User: The target is a pentapeptide repeat-containing protein from Helicobacter, or possibly one domain of it: MQTNYAFMDLSNTDFSHQFLHSCNFAGSNLQGCNFSHCTLSYSNFRSANLGGANLTSCNLLGTDLSKANLEGVNFALCIGNGVDVFSMQLQEVPFVWTKQKLFIGTTSIEIAKFVKNPSQILENLTHSLGGYLHILTQAINLTIGE

The starting binder is a 75-residue minibinder: DEDKKEKRREALENRSLAFEIFVQTLISFSKLYFEKLKSGKITKKEYDEKFEKVFKELKEEFLKSKKKYKKAKKQ

Modelled complex:
Amino acid sequence: MQTNYAFMDLSNTDFSHQFLHSCNFAGSNLQGCNFSHCTLSYSNFRSANLGGANLTSCNLLGTDLSKANLEGVNFALCIGNGVDVFSMQLQEVPFVWTKQKLFIGTTSIEIAKFVKNPSQILENLTHSLGGYLHILTQAINLTIGE
Amino acid sequence: DEDKKEKRREALENRSLAFEIFVQTLISFSKLYFEKLKSGKITKKEYDEKFEKVFKELKEEFLKSKKKYKKAKKQ
């Protein structure tokens, strides 16, 4: 259902577990919203304030997050939109990242910390990810720009 | 105006798919050649050369889609 939520104050609303495909949230105040486990594919969040929102386990394929405030958003376990939010699964471990954070499963570290020492993430992983670390590193470096 | 919105949506979709293709191709490459490296069927040098070639090609395609998206977003 293509619902129009544009230019509304919807702060701290619980939208969890909903099918919100191709919905319009443009310009809305979505601060602190719970979108966990939503399908948000092809939805429009242009210029929305998503500050502090919970987007864990969302499908963001095709979402428009341009000019949105993404400060403090939890993107863990998302399928990214390939523009602002990137995702990859390596050896059954889900990785999601933005220019600020790398989410490893449900935990996170700052992107700058990862870039400085990528091998640090291997301490908490039970699989032999070491041989695949260069794939994650190159994907992150390419997407965050140098 | 309707035409501009459709072009932005198409560019965004193409960008999302380009990243997905980039990721899946790298993962498929790693499964094939890293297992060969671990078993000793190829050397580290051979693995690195194959990886660099594949990554270079995928990077070029990914950056093309990023450039197209940036143009569409500004319209």
């Amino acid at each position: 259902m293509q619902t129009n939520y544009a230019f509304m104050d919807l702060s701290n609303t619980d939208f969890s577990h909903q099918f919100l495909h191709s919905c319009n949230f443009a310009g809305s105040n979505l601060q602190g919203c719970n979108f966990s486990h939503c399908t948000l594919s092809y939805s429009n969040f242009r210029s929305a304030n998503l500050g502090g929102a919970n987007l864990t386990s969302c499908n963001l394929l095709g979402t428009d997050l341009s000019k949105a405030n993404l400060e403090g958003v939890n993107f863990a376990l998302c399928i990214g939109n390939g523009v602002d939010v990137f995702s990859m699964q390596l050896q059954e471990v889900p990785f999601v990242w933005t220019k600020q954070k790398l989410f490893i499963g449900t935990t996170s570290i700052e992107i700058a910390k990862f870039v400085k020492n990528p091998s640090q993430i291997l301490e908490n992983l039970t699989h032999s990810l070491g041989g695949y670390l260069h794939i994650l590193t190159q994907a992150i470096n390419l997407t965050i720009g140098e | 105006d309707e035409d501009k919105k459709e072009k932005r949506r198409e560019a965004l979709e193409n960008r999302s798919l380009a990243f997905e293709i980039f990721v899946q191709t790298l993962i498929s490459f790693s499964k094939l050649y890293f297992e060969k490296l671990k078993s000793g069927k190829i050397t580290k040098k051979e693995y690195d050369e194959k990886f660099e070639k594949v990554f270079k090609e995928l990077k070029e395609e990914f950056l093309k889609s990023k450039k197209k998206y940036k143009k569409a977003k500004k319209q």

Where do they meet?

Model: Two binder helices lie across a target helical stretch from Gly131 to Thr143, strand residues including Phe86, Met88 and Trp97, and loops around Asp64 and Asn81. Every structure and binding outcome here comes from computation, not experiment. Each step is compared with the baseline, the best design so far.

User: The first step puts aspartate in place of binder Arg15, glycine in place of Ser16 and tryptophan in place of Lys59. The originals touch the target's Val83, Asn81 backbone and Leu142, respectively. True or false: this variant binds less tightly.

Model: True, far less tightly by prediction, and no reliable bound arrangement emerges. Glycine can loosen a helix and tryptophan may crowd the interface, but no single mutation can be blamed. The starting design remains the baseline.

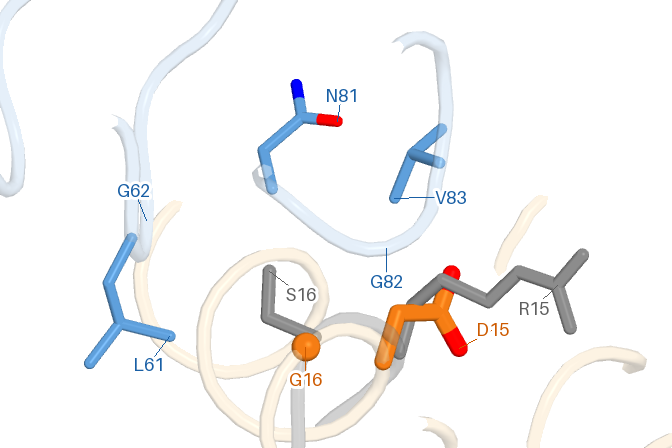
Gly16 and Asp15 near target Asn81 and Val83, with old side chains gray, new ones orange and target residues blue. Dashes in these pictures mark polar contacts in a single prediction; the text follows the consensus of the predictions, so the two can differ.

User: Statement: lysine in place of Leu12, which rests on target Asp64 and Val83, would impair recognition. True?

Model: True, predicted recognition suffers, so leucine stays. Lysine hydrogen-bonds to the backbone of target Gly62 but gives up both earlier contacts, suggesting that nonpolar packing matters more here.

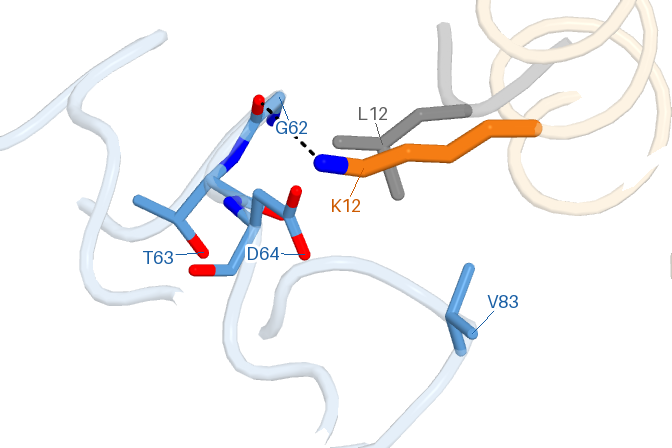
Lysine in place of Leu12, near target Gly62, Asp64 and Val83.

User: Could valine in place of Ser30, which touches target Tyr132 and Ile135, weaken the interaction?

Model: Unlikely; it is predicted to strengthen it, and joins the baseline. Valine keeps both partners and adds target Gly131. This largely nonpolar patch probably suits methyl groups better than a hydroxyl.

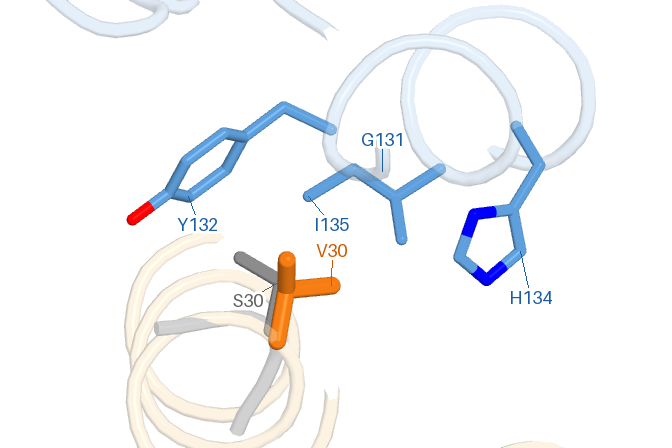
Valine in place of Ser30, near target Gly131, Tyr132 and Ile135.

User: Phe22 lies against target Ala139 and Leu142, and Leu26 against Ile135. Is tyrosine in place of both harmful or helpful?

Model: Very harmful in the model, so the pair is dropped. Tyr22 loses Ala139, while Tyr26 adds target Gln138 and His134, hydrogen-bonding to the latter's backbone. The extra bulk may disturb the helices' fit.

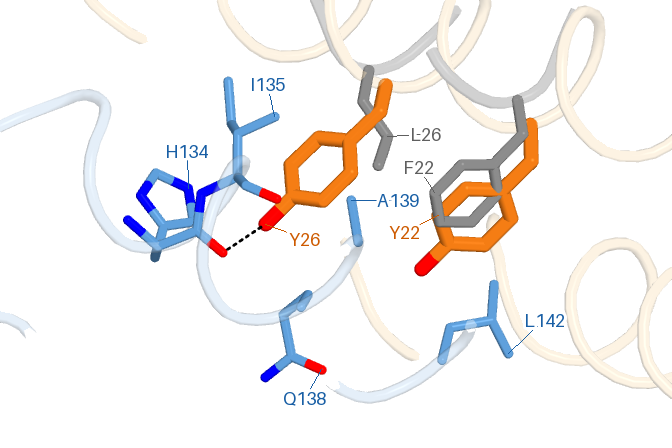
Tyrosines in place of Leu26 and Phe22, near target His134, Ile135 and Leu142.

User: Say we put methionine in place of Phe19, which contacts target Gly82, Phe86, Trp97 and Thr143. Gain, loss or no real change?

Model: A large predicted loss, so phenylalanine stays. Methionine reaches all but Gly82, yet a flexible chain probably fills this aromatic pocket less well than a flat ring.

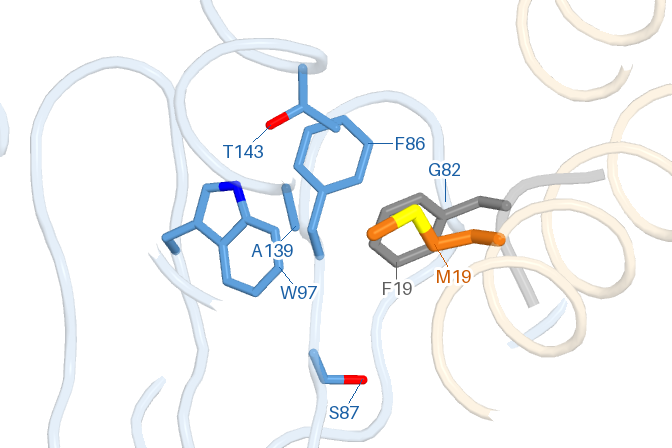
Methionine in place of Phe19, near target Phe86, Trp97 and Thr143.

User: Now take tyrosine in place of Phe22, glutamate in place of Phe55 and tyrosine in place of Lys73. Phe22 touches target Ala139 and Leu142, Phe55 touches Gln138, and Lys73 has no lasting partner. True or false: binding is less tight.

Model: False; predicted binding is tighter, and all three enter the baseline. Tyr22 keeps both partners, Glu55 only brushes Gln138, and Tyr73 grazes target Arg46, Asp64 and Ser66. These contacts leave the gain unexplained, but Tyr22 is tolerated, which points to Tyr26 as the earlier problem.

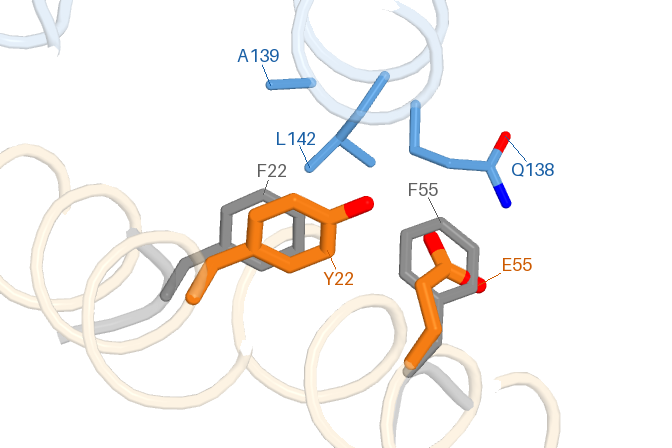
Tyr22 and Glu55 replacing phenylalanines, near target Gln138, Ala139 and Leu142.

User: Arg9 skims target Tyr42, Ser16 hydrogen-bonds to the Asn81 backbone, and Tyr22 covers Ala139 and Leu142. Would phenylalanine in place of Arg9, leucine in place of Ser16 and alanine in place of Tyr22 impair recognition?

Model: Yes, severely by prediction, and none is kept. Phe9 settles on Tyr42, but Leu16 trades the hydrogen bond for contact with target Gly82, and Ala22 hardly reaches Leu142. Either loss could contribute.

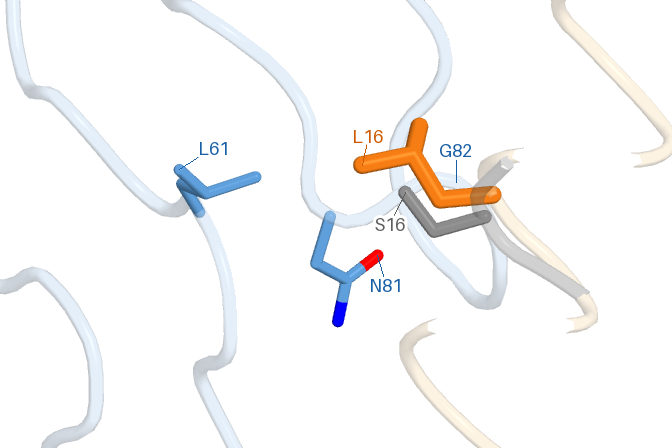
Leucine in place of Ser16, near target Asn81 and Gly82.

User: Could aspartate in place of Phe19, now against target Phe86, Trp97 and Thr143, weaken the interaction?

Model: Yes, predicted binding falls sharply, with no dependable placement of the binder. Burying a charge among aromatic rings is probably costly. The baseline stands.

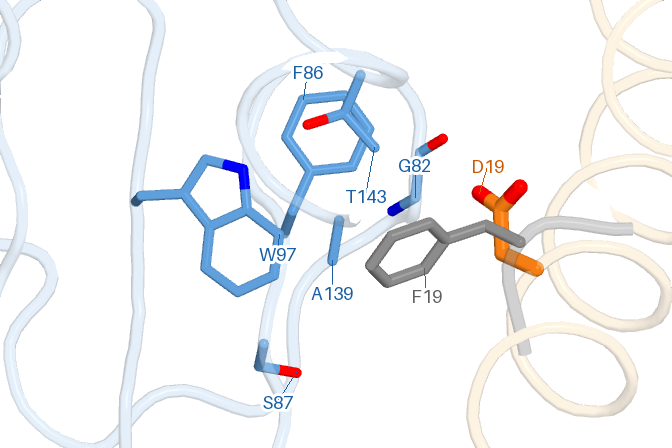
Aspartate in place of Phe19, near target Phe86, Trp97 and Thr143.

User: Val23 touches target Met88, Phe62 touches Leu142, and Tyr73 grazes Arg46, Asp64 and Ser66. Are tryptophan in place of Val23, leucine in place of Phe62 and arginine in place of Tyr73 harmful or helpful?

Model: Very harmful together, as modelled, so they are discarded. Trp23 keeps Met88 and hydrogen-bonds to the backbone of target Ser87, Leu62 nearly loses Leu142, and Arg73 rests on Ser66. Crowding at 23 or thinner packing at 62 could be responsible.

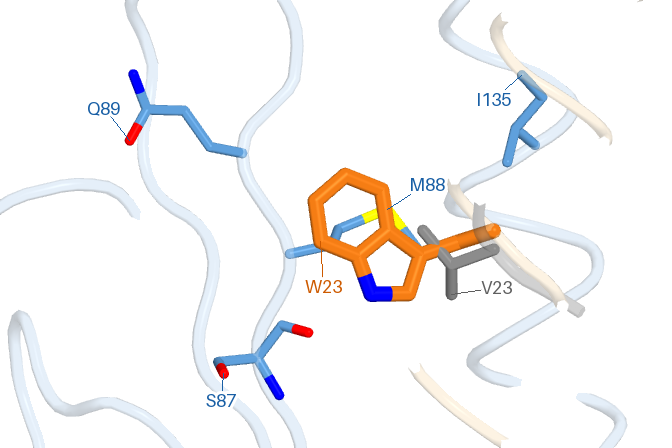
Tryptophan in place of Val23, near target Ser87 and Met88.

User: Say we put aspartate in place of Ser16, the hydrogen-bond partner of target Asn81's backbone. Gain, loss or no real change?

Model: No real change is predicted, so serine stays. Aspartate touches Asn81 and forms its own hydrogen bond to it, plausibly an even exchange.

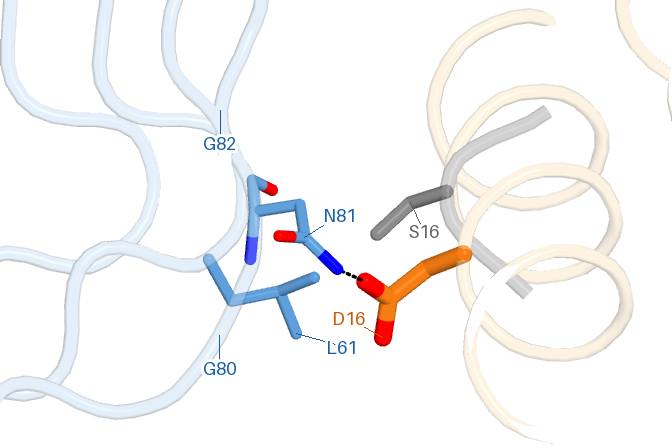
Aspartate in place of Ser16, near target Asn81 and Gly82.

User: True or false: arginine in place of Lys31, which leans on target Tyr132, makes binding less tight.

Model: False; computed binding is roughly equal, and lysine stays. Arginine makes only glancing contact with Tyr132, so this interaction probably contributes little.

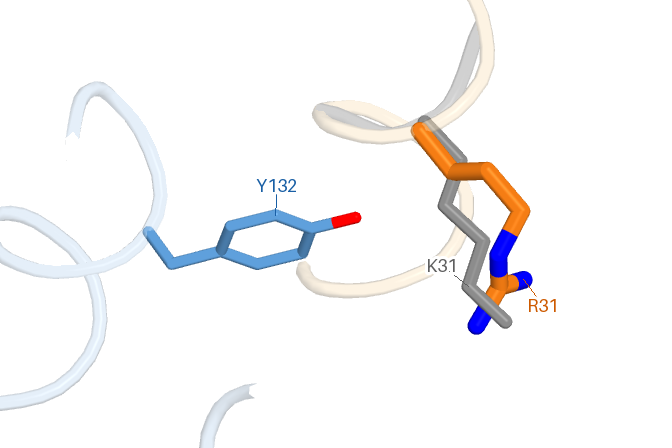
Arginine in place of Lys31, beside target Tyr132.

User: Statement: alanine in place of Phe19, the partner of target Phe86, Trp97 and Thr143, would impair recognition. True?

Model: True, the predicted impairment is large, and the baseline holds. Alanine touches only target Gly82, presumably leaving the pocket empty.

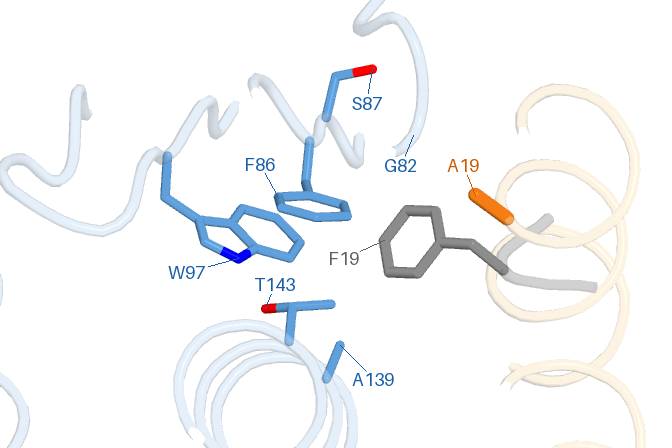
Alanine in place of Phe19, near target Gly82, Phe86 and Trp97.

User: Asp1 has no steady partner, while Phe51 lies on target His134 and Gln138. Could serine in place of Asp1 and aspartate in place of Phe51 weaken the interaction?

Model: Unlikely; it is predicted to stay similar, and neither is adopted. Ser1 also lacks a partner, and Asp51 just brushes His134. A new salt bridge from binder Arg8 to target Asp64 may offset the lost packing.

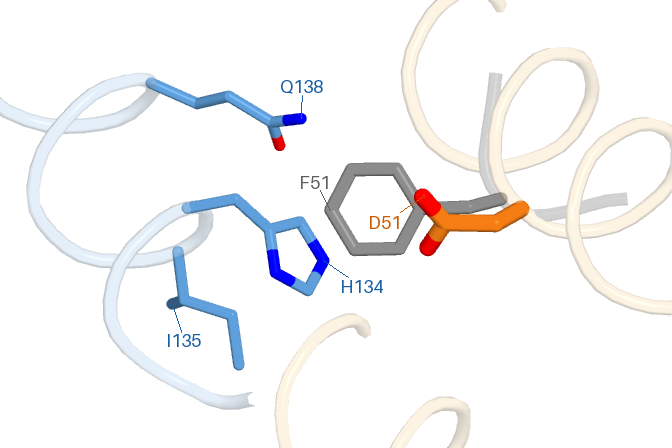
Aspartate in place of Phe51, near target His134 and Gln138.

User: Phe19 meets target Phe86, Trp97 and Thr143, and Tyr22 meets Ala139 and Leu142. Are leucine in place of Phe19 and histidine in place of Tyr22 harmful or helpful?

Model: The prediction is strongly harmful, so both are dropped. Leu19 loses Trp97 and His22 loses Ala139. Both smaller side chains may underfill the site, though their effects are not separated.

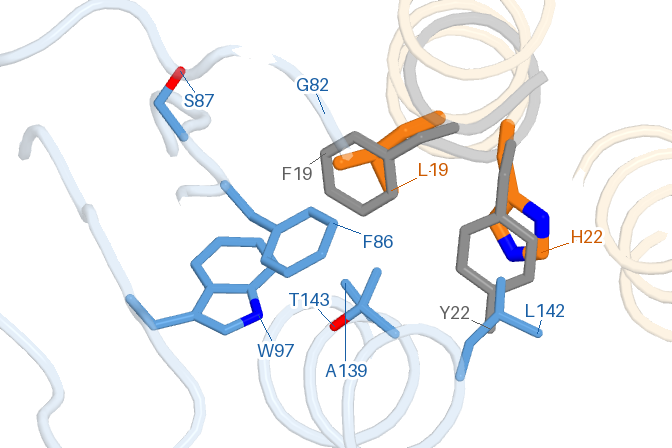
Leu19 and His22 replacing phenylalanine and tyrosine, near target Phe86, Trp97, Ala139 and Leu142.

User: Say we put phenylalanine in place of Leu12, now on target Gly62 and Asp64, and alanine in place of Lys59, on Leu142. Gain, loss or no real change?

Model: A predicted gain, and both join the baseline. Phe12 spreads across target Gly62, Thr63, Asn81 and Val83. Ala59 keeps Leu142, which binder Leu63 now also touches. Broader loop coverage and snugger nonpolar packing could each help.

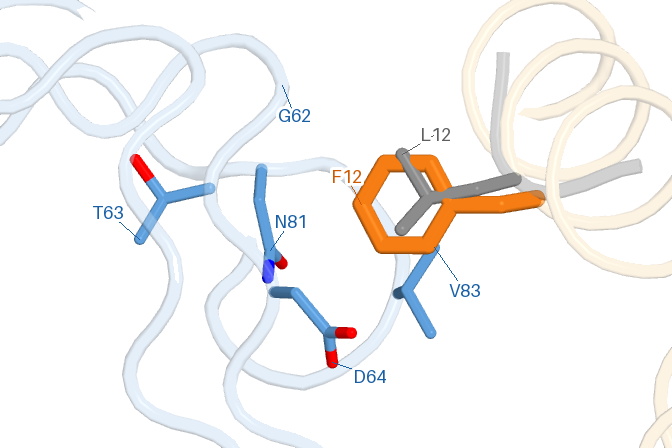
Phenylalanine in place of Leu12, near target Gly62, Thr63, Asn81 and Val83.

User: Ser16 hydrogen-bonds to target Asn81's backbone, and Phe51 now touches His134 and Ile135. True or false: asparagine in place of Ser16 with aspartate in place of Phe51 binds less tightly.

Model: True, much less tightly by prediction, so neither is kept. Asn16 touches target Gly82 without the hydrogen bond, and Asp51 scarcely meets His134. Since Asp51 was tolerated earlier, suspicion falls on Asn16, although the baseline has changed since then.

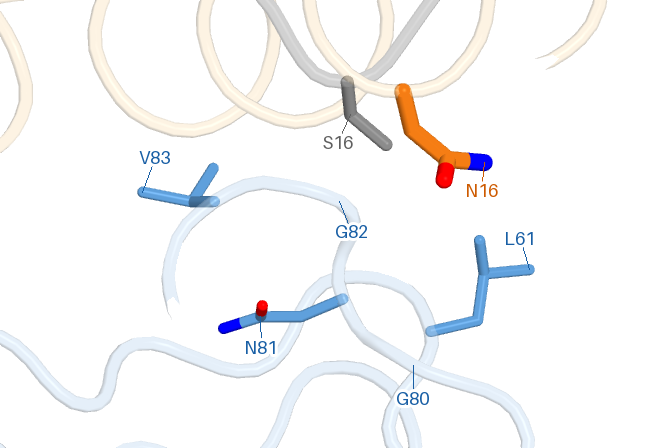
Asparagine in place of Ser16, near target Asn81 and Gly82.

User: Which design is best overall?

Model: The one carrying Phe12, Tyr22, Val30, Glu55, Ala59 and Tyr73, with a confidently modelled interface and far better predicted binding than the start: DEDKKEKRREAFENRSLAFEIYVQTLISFVKLYFEKLKSGKITKKEYDEKFEKVEKELAEEFLKSKKKYKKAYKQ

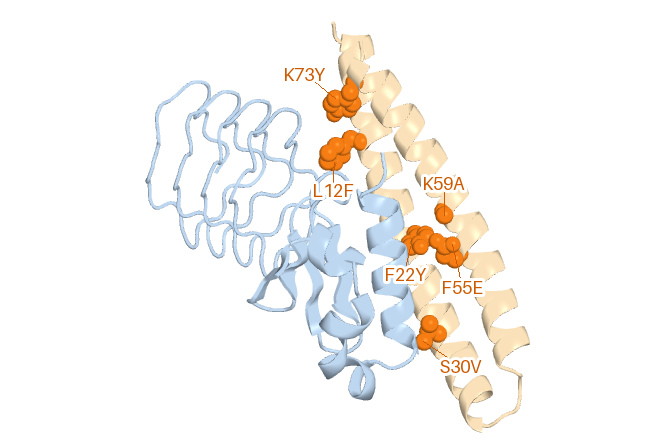
The final complex, with the target pale blue, the binder pale orange and side chains that differ from the start as orange spheres.

User: What does this target want from a binder?

Model: Most clearly, the predictions favor phenylalanine at binder position 19, against target Phe86, Trp97 and Thr143. They also favor a nonpolar side chain at 12 over the loops, valine at 30 beside target Tyr132 and Ile135, and serine or aspartate at 16 to hydrogen-bond with target Asn81. Evidence from combined mutations suggests keeping phenylalanine or tyrosine at 22 and phenylalanine at 62 around target Leu142, with modest nonpolar residues at 23 and 26.

They argue against shrinking or charging position 19, against lysine at 12 and, less certainly, against bulky rings at 23 or 26 and losing the hydrogen bond at 16. Several variants gain hydrogen bonds yet bind worse in the model, so new polar contacts seem a poor trade for well-fitted packing.